Scientist: An arginine on a helix of our target, a YlbF family regulator from Alkalispirochaeta, meets both an aromatic ring and an acidic side chain of the starting nanobody.

The target sequence is: MTQELQQATEDLARALEQEELVREYQDASREFQENRELLTLRQEYTRLAQALHNKQIDGTLTQEDITGIRSLQSEMQNHPAMKSFLEVREKTVELLSATTHSISQVVGFDFSATAAPPSSCCG

The nanobody starts as: QVQLVESGGGLVQAGGSLRLSCAASGSISIFDIMGWYRQAPGKQRELVAAIYAGGLIEYADSVKGRFTLSRDNAKNTVYLQMNSLKPEDTAVYYCNVDGGRDYWGQGTQVTVSS

Folding the sequences together gives this model.
């Protein structure tokens, strides 16, 4: 990477760091990852989803099972740390998408899609 | 915001097949439920198929054995393979992402003629 590209990259990074929204995202992301109640709900959801997948394979899945996992998903999504994270993430994705769109317009290809690993998804 | 683009609808004879796809853009979580609903004229919108984290797939009883839902996580895309189509499958099919907020596609028309 040339000196000019490296300097421009650092300048962009500093400009993004100064956005209040980026700091809000960092704080909300940390709370999302470290909140103990939410960690418990996420682990329960993941465990239940796997268990119900196994029941579907062996033919024992019931409508009550489906109602149960939908209820747990709703409880997780309504947790304050989850709601806060999702709200800030949406705004942050909009900012970052606008930034990468401007880069893509100049370079003539989809910048973010080209840079992403094949399995990368979801903010 | 999540934006959903459906494709693959159309007119097909009874017994035929169609494959619907729905590409999602924007912020998608592994906890989000993705799937398909449909609405025939004068009827309420009903679930067709939904896929959860871990690979669990829910199907409406009326489509079990005929429809197959799949997900390509790398492309944030779900596919609905519709086989053995019947006139009663005629409806507008809507892609859905349920991640605390519901996001809906514009819908794609599927018409099954006898």
């Amino acid at each position: 990477m040339t000196q000019e590209l490296q300097q421009a990259t650092e300048d962009l990074a500093r400009a993004l760091e100064q956005e209040e929204l980026v700091r809000e995202y960092q704080d909300a992301s940390r709370e999302f990852q470290e909140n103990r109640e939410l960690l418990t709900l996420r682990q329960e959801y993941t465990r239940l989803a796997q268990a119900l997948h196994n029941k579907q394979i062996d033919g024992t899945l019931t409508q009550e099972d489906i109602t149960g996992i939908r209820s747990l998903q709703s409880e997780m999504q309504n947790h304050p740390a989850m709601k806060s994270f999702l709200e800030v993430r949406e705004k942050t994705v909009e900012l970052l998408s606008a930034t990468t769109h401007s880069i893509s317009q100049v370079v003539g290809f989809d910048f973010s899609a080209t840079a992403a690993p094949p399995s990368s998804c979801c903010g | 915001q999540v934006q959903l683009v459906e494709s693959g609808g159309g007119l097909v004879q009874a017994g035929g097949s169609l494959r619907l796809s729905c590409a999602a853009s924007g912020s998608i979580s592994i906890f989000d439920i993705m799937g398909w609903y449909r609405q025939a004229p004068g009827k309420q919108r009903e679930l067709v198929a939904a896929i959860y984290a871990g690979g669990l797939i829910e199907y409406a009883d009326s489509v079990k054995g005929r429809f197959t839902l799949s997900r390509d996580n790398a492309k944030n895309t779900v596919y609905l393979q519709m086989n053995s189509l019947k006139p009663e499958d005629t409806a507008v099919y809507y892609c859905n992402v349920d991640g605390g907020r519901d996001y809906w596609g514009q819908g794609t028309q599927v018409t099954v003629s006898s």

Colleague: That is target R70, with each chain numbered sequentially rather than by an antibody scheme. All structures and binding effects here are a model's predictions, not measurements. Each trial changes the best design so far, the template.

Scientist: How would I33L, in the binder's CDR1, alter engagement with the target?

Colleague: It leaves predicted engagement about the same, so the template stays. Isoleucine rests against target Q73, while leucine only grazes Q73 and R70. A new backbone hydrogen bond from binder F31 to target Q77 may offset that loss.

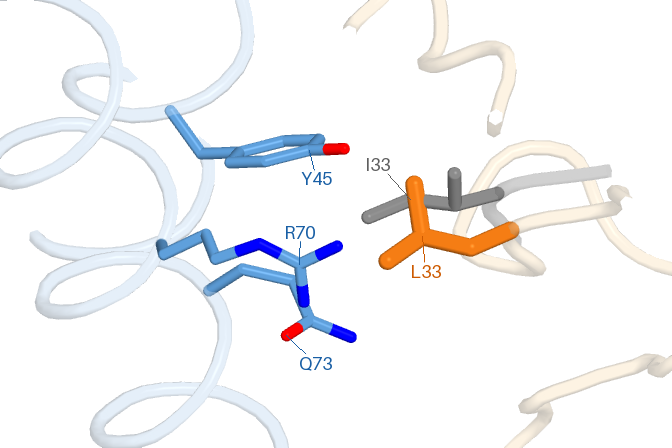
I33L beside target Y45, R70 and Q73, with the old side chain gray, the new one orange and target residues blue. Only one of the repeated predictions is pictured each time, with dashes for its possible hydrogen bonds; the text follows the consensus of the predictions, so the two can differ.

Scientist: Is Y52F, in CDR2, better, worse or a tie?

Colleague: Better, by prediction, and it joins the template. The ring still lies against target I69 and R70 but gives up its hydrogen bond to R70. Perhaps that bond does not repay the cost of stripping water from the hydroxyl.

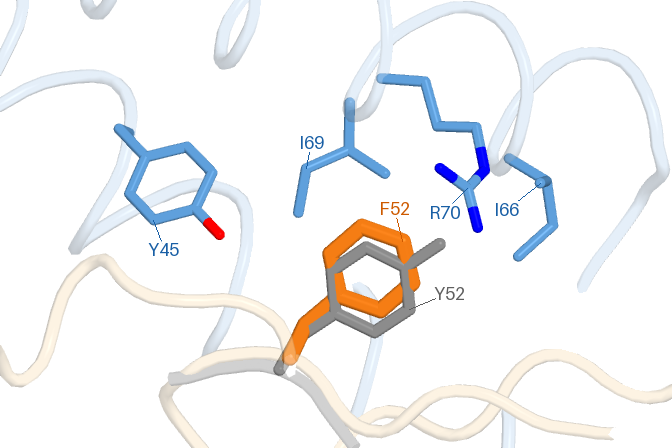
Y52F beside target Y45, I66, I69 and R70.

Scientist: What happens to predicted affinity with F31Y in CDR1 and G55V in CDR2?

Colleague: It rises, and both carry forward. Y31 keeps the packing against target R42, Y45 and M76, adding a hydrogen bond to R42 and backbone bonds to Q73 and Q77. V55 retains the backbone bond to target H53 and lays a nonpolar side chain over A49 and H53. Binder L56 loses target H53, and binder G100 its bond to target Q77. Either change could account for the gain.

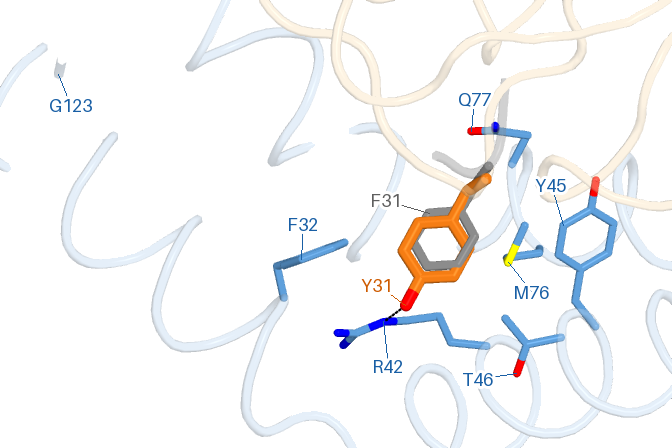
F31Y beside target R42, Y45, M76 and Q77.

Scientist: How would F52E affect engagement?

Colleague: It greatly weakens predicted engagement, so F52 stays. The ring covered target I69 and R70, whereas the glutamate variant cannot be placed reliably. Despite the nearby arginine, a charge seems a poor substitute for that packing.

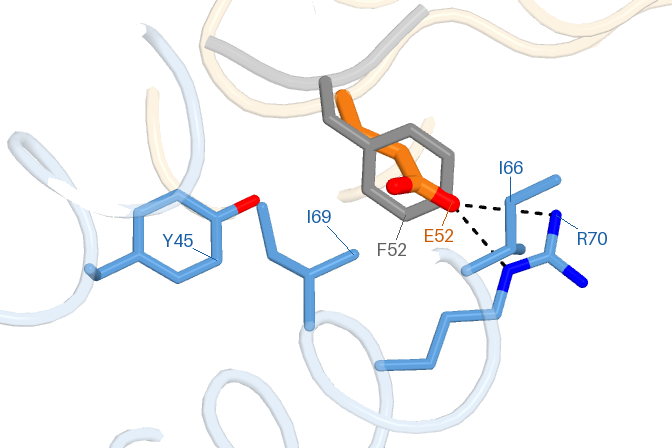
F52E beside target Y45, I66, I69 and R70.

Scientist: And how would you tag F52W?

Colleague: Far worse in the predictions, and it is dropped. No dependable binding arrangement emerges here either. The space phenylalanine occupies by target I69 and R70 may be too tight for tryptophan.

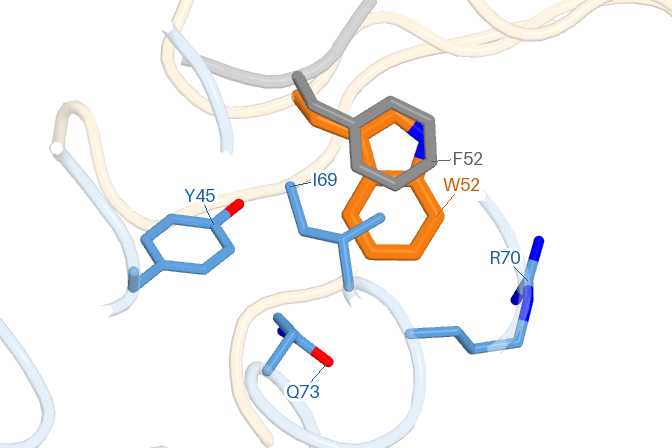
F52W beside target Y45, I69, R70 and Q73.

Scientist: Describe predicted affinity with I57T in CDR2 and D98E in CDR3.

Colleague: It rises, and both enter the template. T57 keeps the backbone bond to target Q56 and adds a hydrogen bond that isoleucine's side chain cannot make. E98 keeps the backbone bond to target Q73 and, being a carbon longer, reaches R70 for a salt bridge. Binder G100 regains target Q77, while binder A53 leaves target Y45. This trial does not separate the two changes.

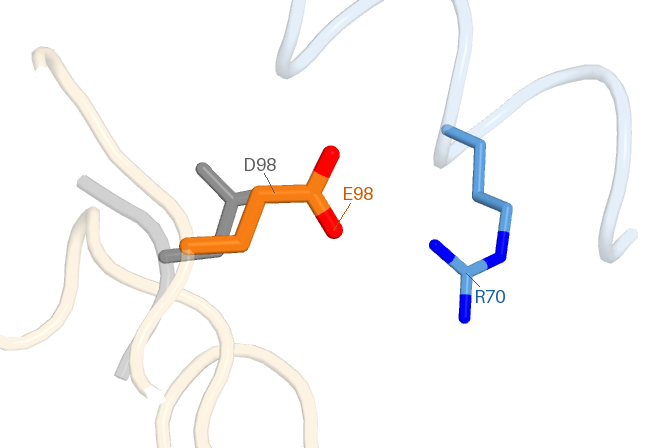
D98E beside target R70.

Scientist: What would R101Y, in CDR3, do to engagement?

Colleague: Modelled engagement is essentially unchanged, and R101 stays. A salt bridge with target E90 gives way to ring packing against target L86, apparently an even trade.

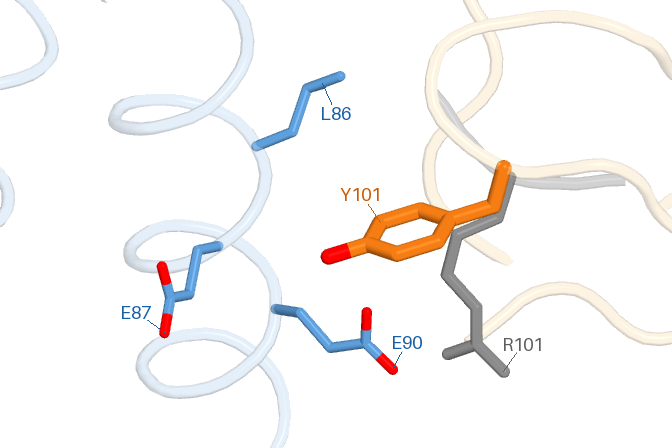
R101Y beside target L86, E87 and E90.

Scientist: Better, worse or a tie for Y31V with G100A, in CDR3?

Colleague: Predicted to be worse, so neither is kept. Valine still touches target Y45 and M76 but loses tyrosine's hold on R42 and the backbone bonds to Q73 and Q77. A100 preserves the backbone bond to target Q77 and adds contact with L86. I suspect the lost tyrosine, though alanine could contribute.

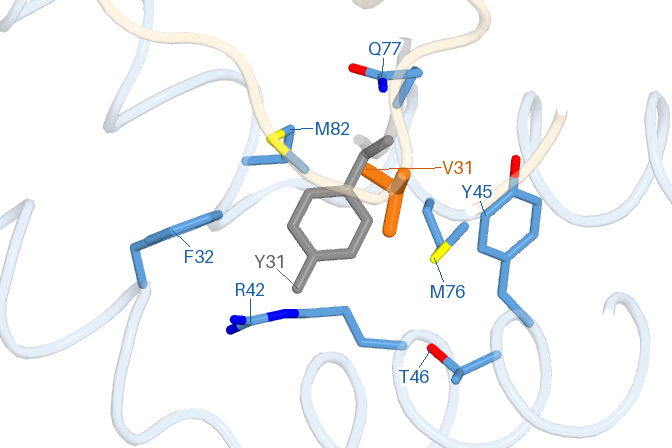
Y31V beside target R42, Y45, M76 and Q77.

Scientist: Where does predicted affinity go with F52Y and G100V?

Colleague: It falls, and the template stands. Y52 restores the hydrogen bond to target R70, which binder I33 now also touches. V100 trades glycine's backbone bond to target Q77 for packing against Q77 and L86. The result fits the earlier preference for phenylalanine, but the lost bond may matter too.

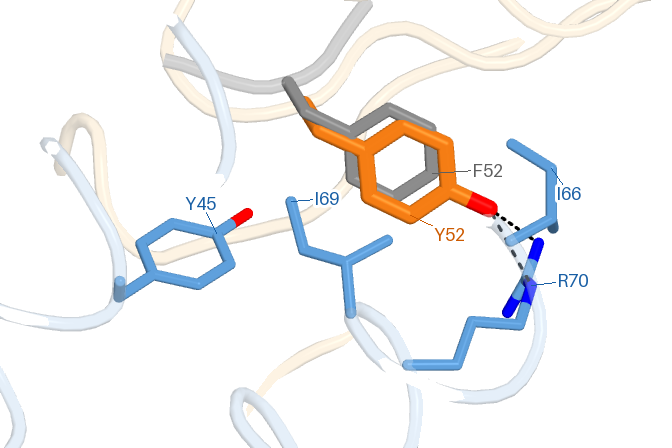
F52Y beside target Y45, I66, I69 and R70.

Scientist: How would I33Q with V55E change engagement?

Colleague: It sharply weakens computed engagement, and both are discarded. Q33 swaps packing against target Q73 for a hydrogen bond to R70, while binder E98 loses its links to both residues. E55 still touches target H53 but loses the backbone bond there and the contact with A49. Polar side chains may unsettle these packing sites, and new contacts elsewhere, such as binder A53 with target Y45, do not seem to compensate.

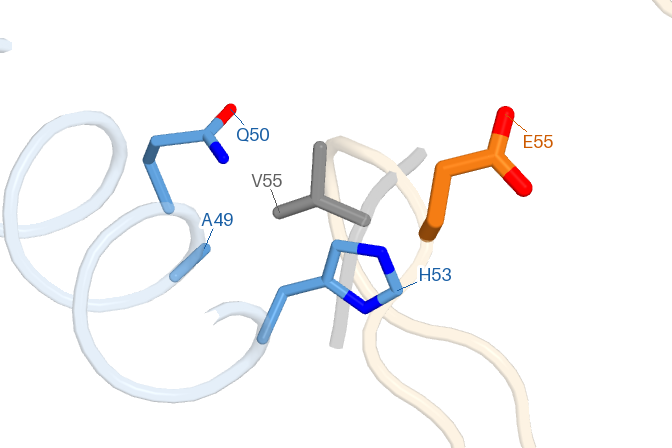
V55E beside target A49, Q50 and H53.

Scientist: Which tag fits Y31D with Y103R, in CDR3?

Colleague: Worse, as modelled, so the template holds. D31 forms a salt bridge with target R42 and stays against M76, but the ring's packing on R42 and Y45 is gone. Binder residues 31, 32 and 100 all lose hydrogen bonds to target Q77. Y103 only brushed target E90, and R103 finds no lasting partner, so position 31 looks the likelier cause.

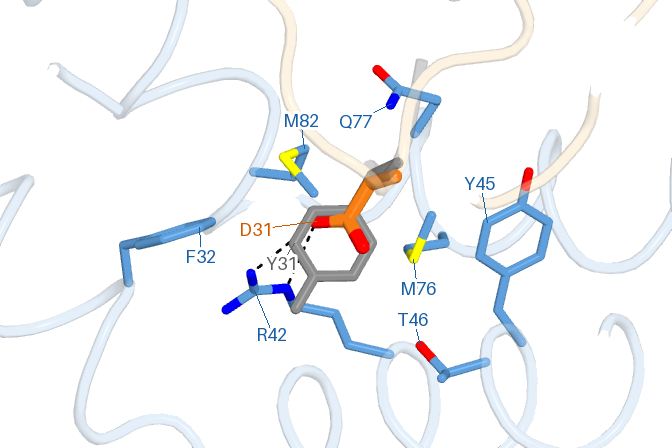
Y31D beside target R42, Y45, M76 and Q77.

Scientist: How does predicted affinity respond to F52L with L56N, both in CDR2?

Colleague: It falls steeply, and neither carries forward. Binder L52 keeps target I69 but leaves R70 for Y45 and Q73. Binder L56 nestled among target L52, Q56, L61 and I69, whereas asparagine holds only Q56, through packing and hydrogen bonds. Binder V55 also loses target A49 and H53. Removing nonpolar bulk may make the whole loop sit differently.

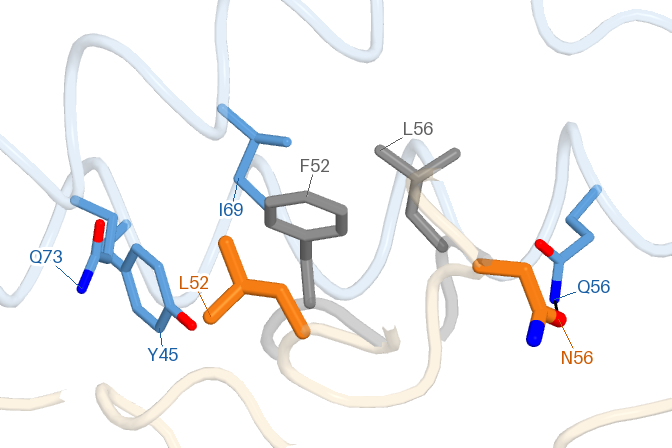
L56N and F52L beside target Y45, Q56, I69 and Q73, with the old binder laid onto the new pose.

Scientist: What would Y31D with V55Q do to engagement?

Colleague: It is expected to weaken it, so the template stays. D31 again pairs with target R42 and here touches both Y45 and M76, but lacks the packing on R42 and backbone bond to Q77. Q55 keeps target H53 and loses A49. The salt bridge apparently cannot cover the combined losses.

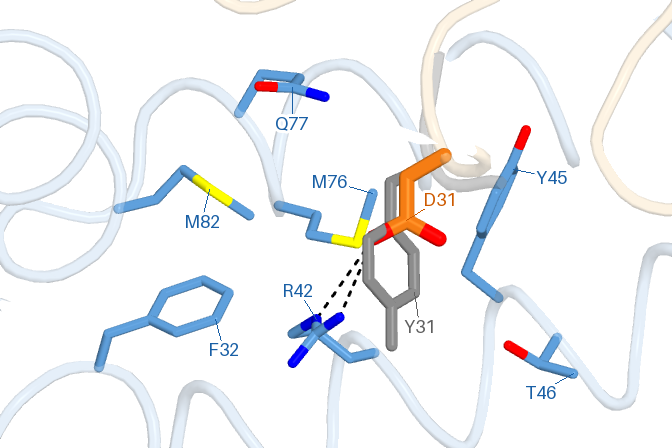
Y31D beside target F32, R42, Y45 and M76.

Scientist: Is G100W with R101Y better, worse or a tie?

Colleague: The prediction is worse, and both are dropped. W100 leans on target K83 and L86, but binder positions 100 and 31 lose their backbone bonds to target Q77. Y101 replaces the salt bridge to target E90 with a hydrogen bond and packing. Since R101Y alone tied, tryptophan is the likelier burden.

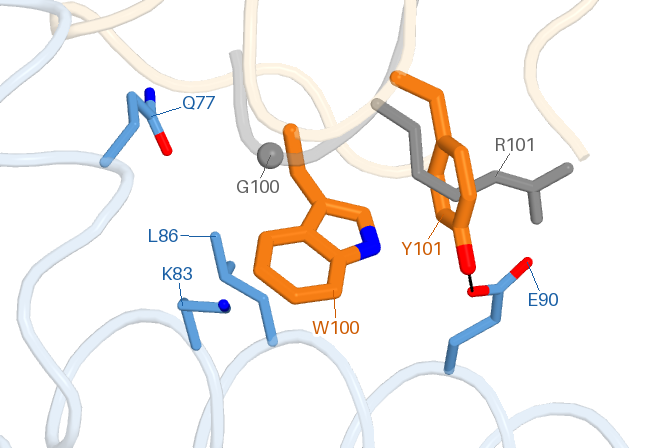
G100W and R101Y beside target Q77, K83, L86 and E90.

Scientist: Describe predicted affinity after G99R, in CDR3.

Colleague: It holds about steady, and the template keeps glycine. G99 scarcely meets target Q73 and Q77. Arginine reaches target L86, but sits near the like charge of R89, and binder G100 loses its bond to target Q77. These effects may cancel.

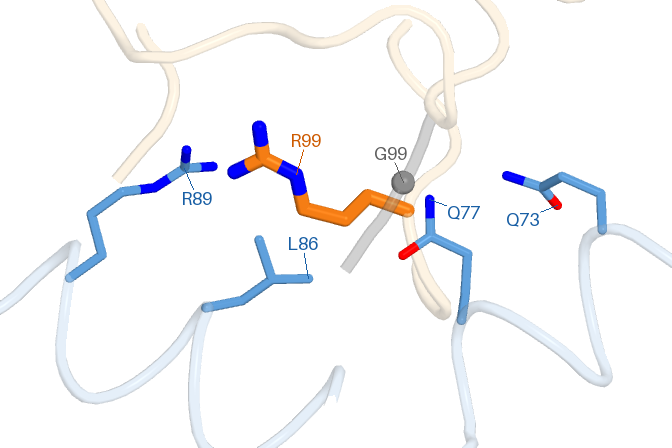
G99R beside target Q73, Q77, L86 and R89.

Scientist: How would D32E, in CDR1, alter engagement?

Colleague: Predicted engagement hardly moves, so D32 stays. The longer acid exchanges a hydrogen bond to target Q77 for a salt bridge with R89. Binder Y31 gains packing against target F32, while binder S27 loses it against target R89, plausibly another even trade.

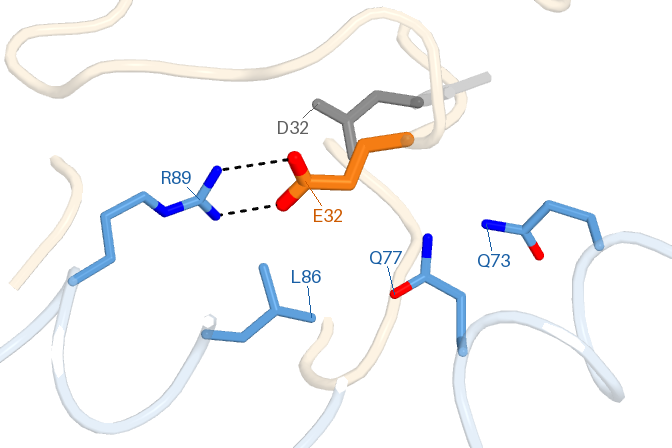
D32E beside target Q73, Q77, L86 and R89.

Scientist: How would you tag I30S, in CDR1, with F52Y?

Colleague: Far worse by prediction, and neither is kept. I30 skims target Y45 and T46, and serine skims only Y45. Y52 again adds its hydrogen bond to target R70. Binder S27 loses packing against target R89, and binder Y31 its backbone bond to target Q77. Tyrosine at 52 was already disfavored, but these contacts do not explain so large a drop.

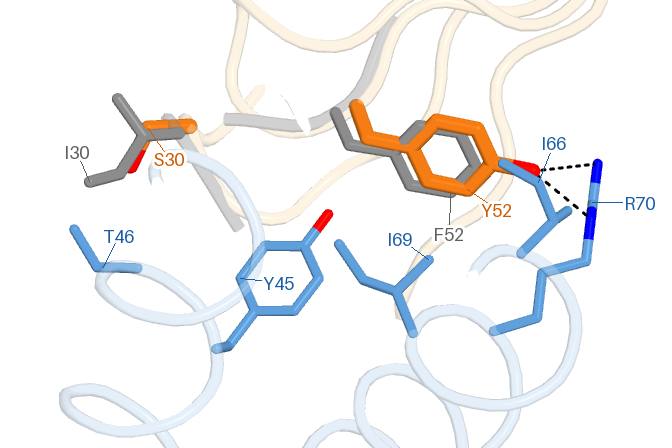
F52Y and I30S beside target Y45, T46, I69 and R70.

Scientist: Which design comes out best overall?

Colleague: The one carrying F31Y, Y52F, G55V, I57T and D98E. It is predicted to bind far better than the start, with a confidently modelled interface.

Its sequence is: QVQLVESGGGLVQAGGSLRLSCAASGSISIYDIMGWYRQAPGKQRELVAAIFAGVLTEYADSVKGRFTLSRDNAKNTVYLQMNSLKPEDTAVYYCNVEGGRDYWGQGTQVTVSS

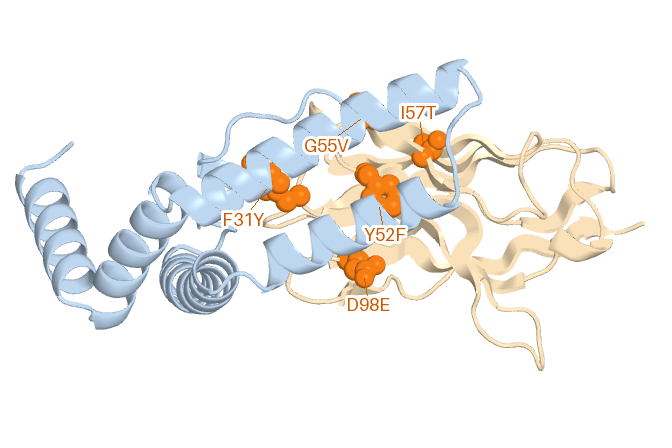
The whole final complex, with the target pale blue, the binder pale orange and side chains that differ from the start as orange spheres.

Scientist: So what does this target want from a binder?

Colleague: The predictions favor well-fitted packing bordered by polar contacts. Binder position 52 prefers phenylalanine against target I69 and R70, the clearest lesson because single changes isolate it. Paired changes suggest tyrosine at 31 for target R42, Y45 and M76, valine at 55 for target A49 and H53, and nonpolar side chains at 33 and 56. Around these, they favor threonine at 57 for target Q56 together with glutamate at 98, which joins binder E58 in pairing with target R70.

Binder positions 32, 99 and 101 each tolerate the single change tried, without gain. The predictions argue against glutamate, tryptophan or tyrosine at 52 and, less certainly, against shrinking 31, making 33, 55 or 56 polar, or enlarging the glycine at 100. A new hydrogen bond or salt bridge seldom seems to pay here if it costs established packing.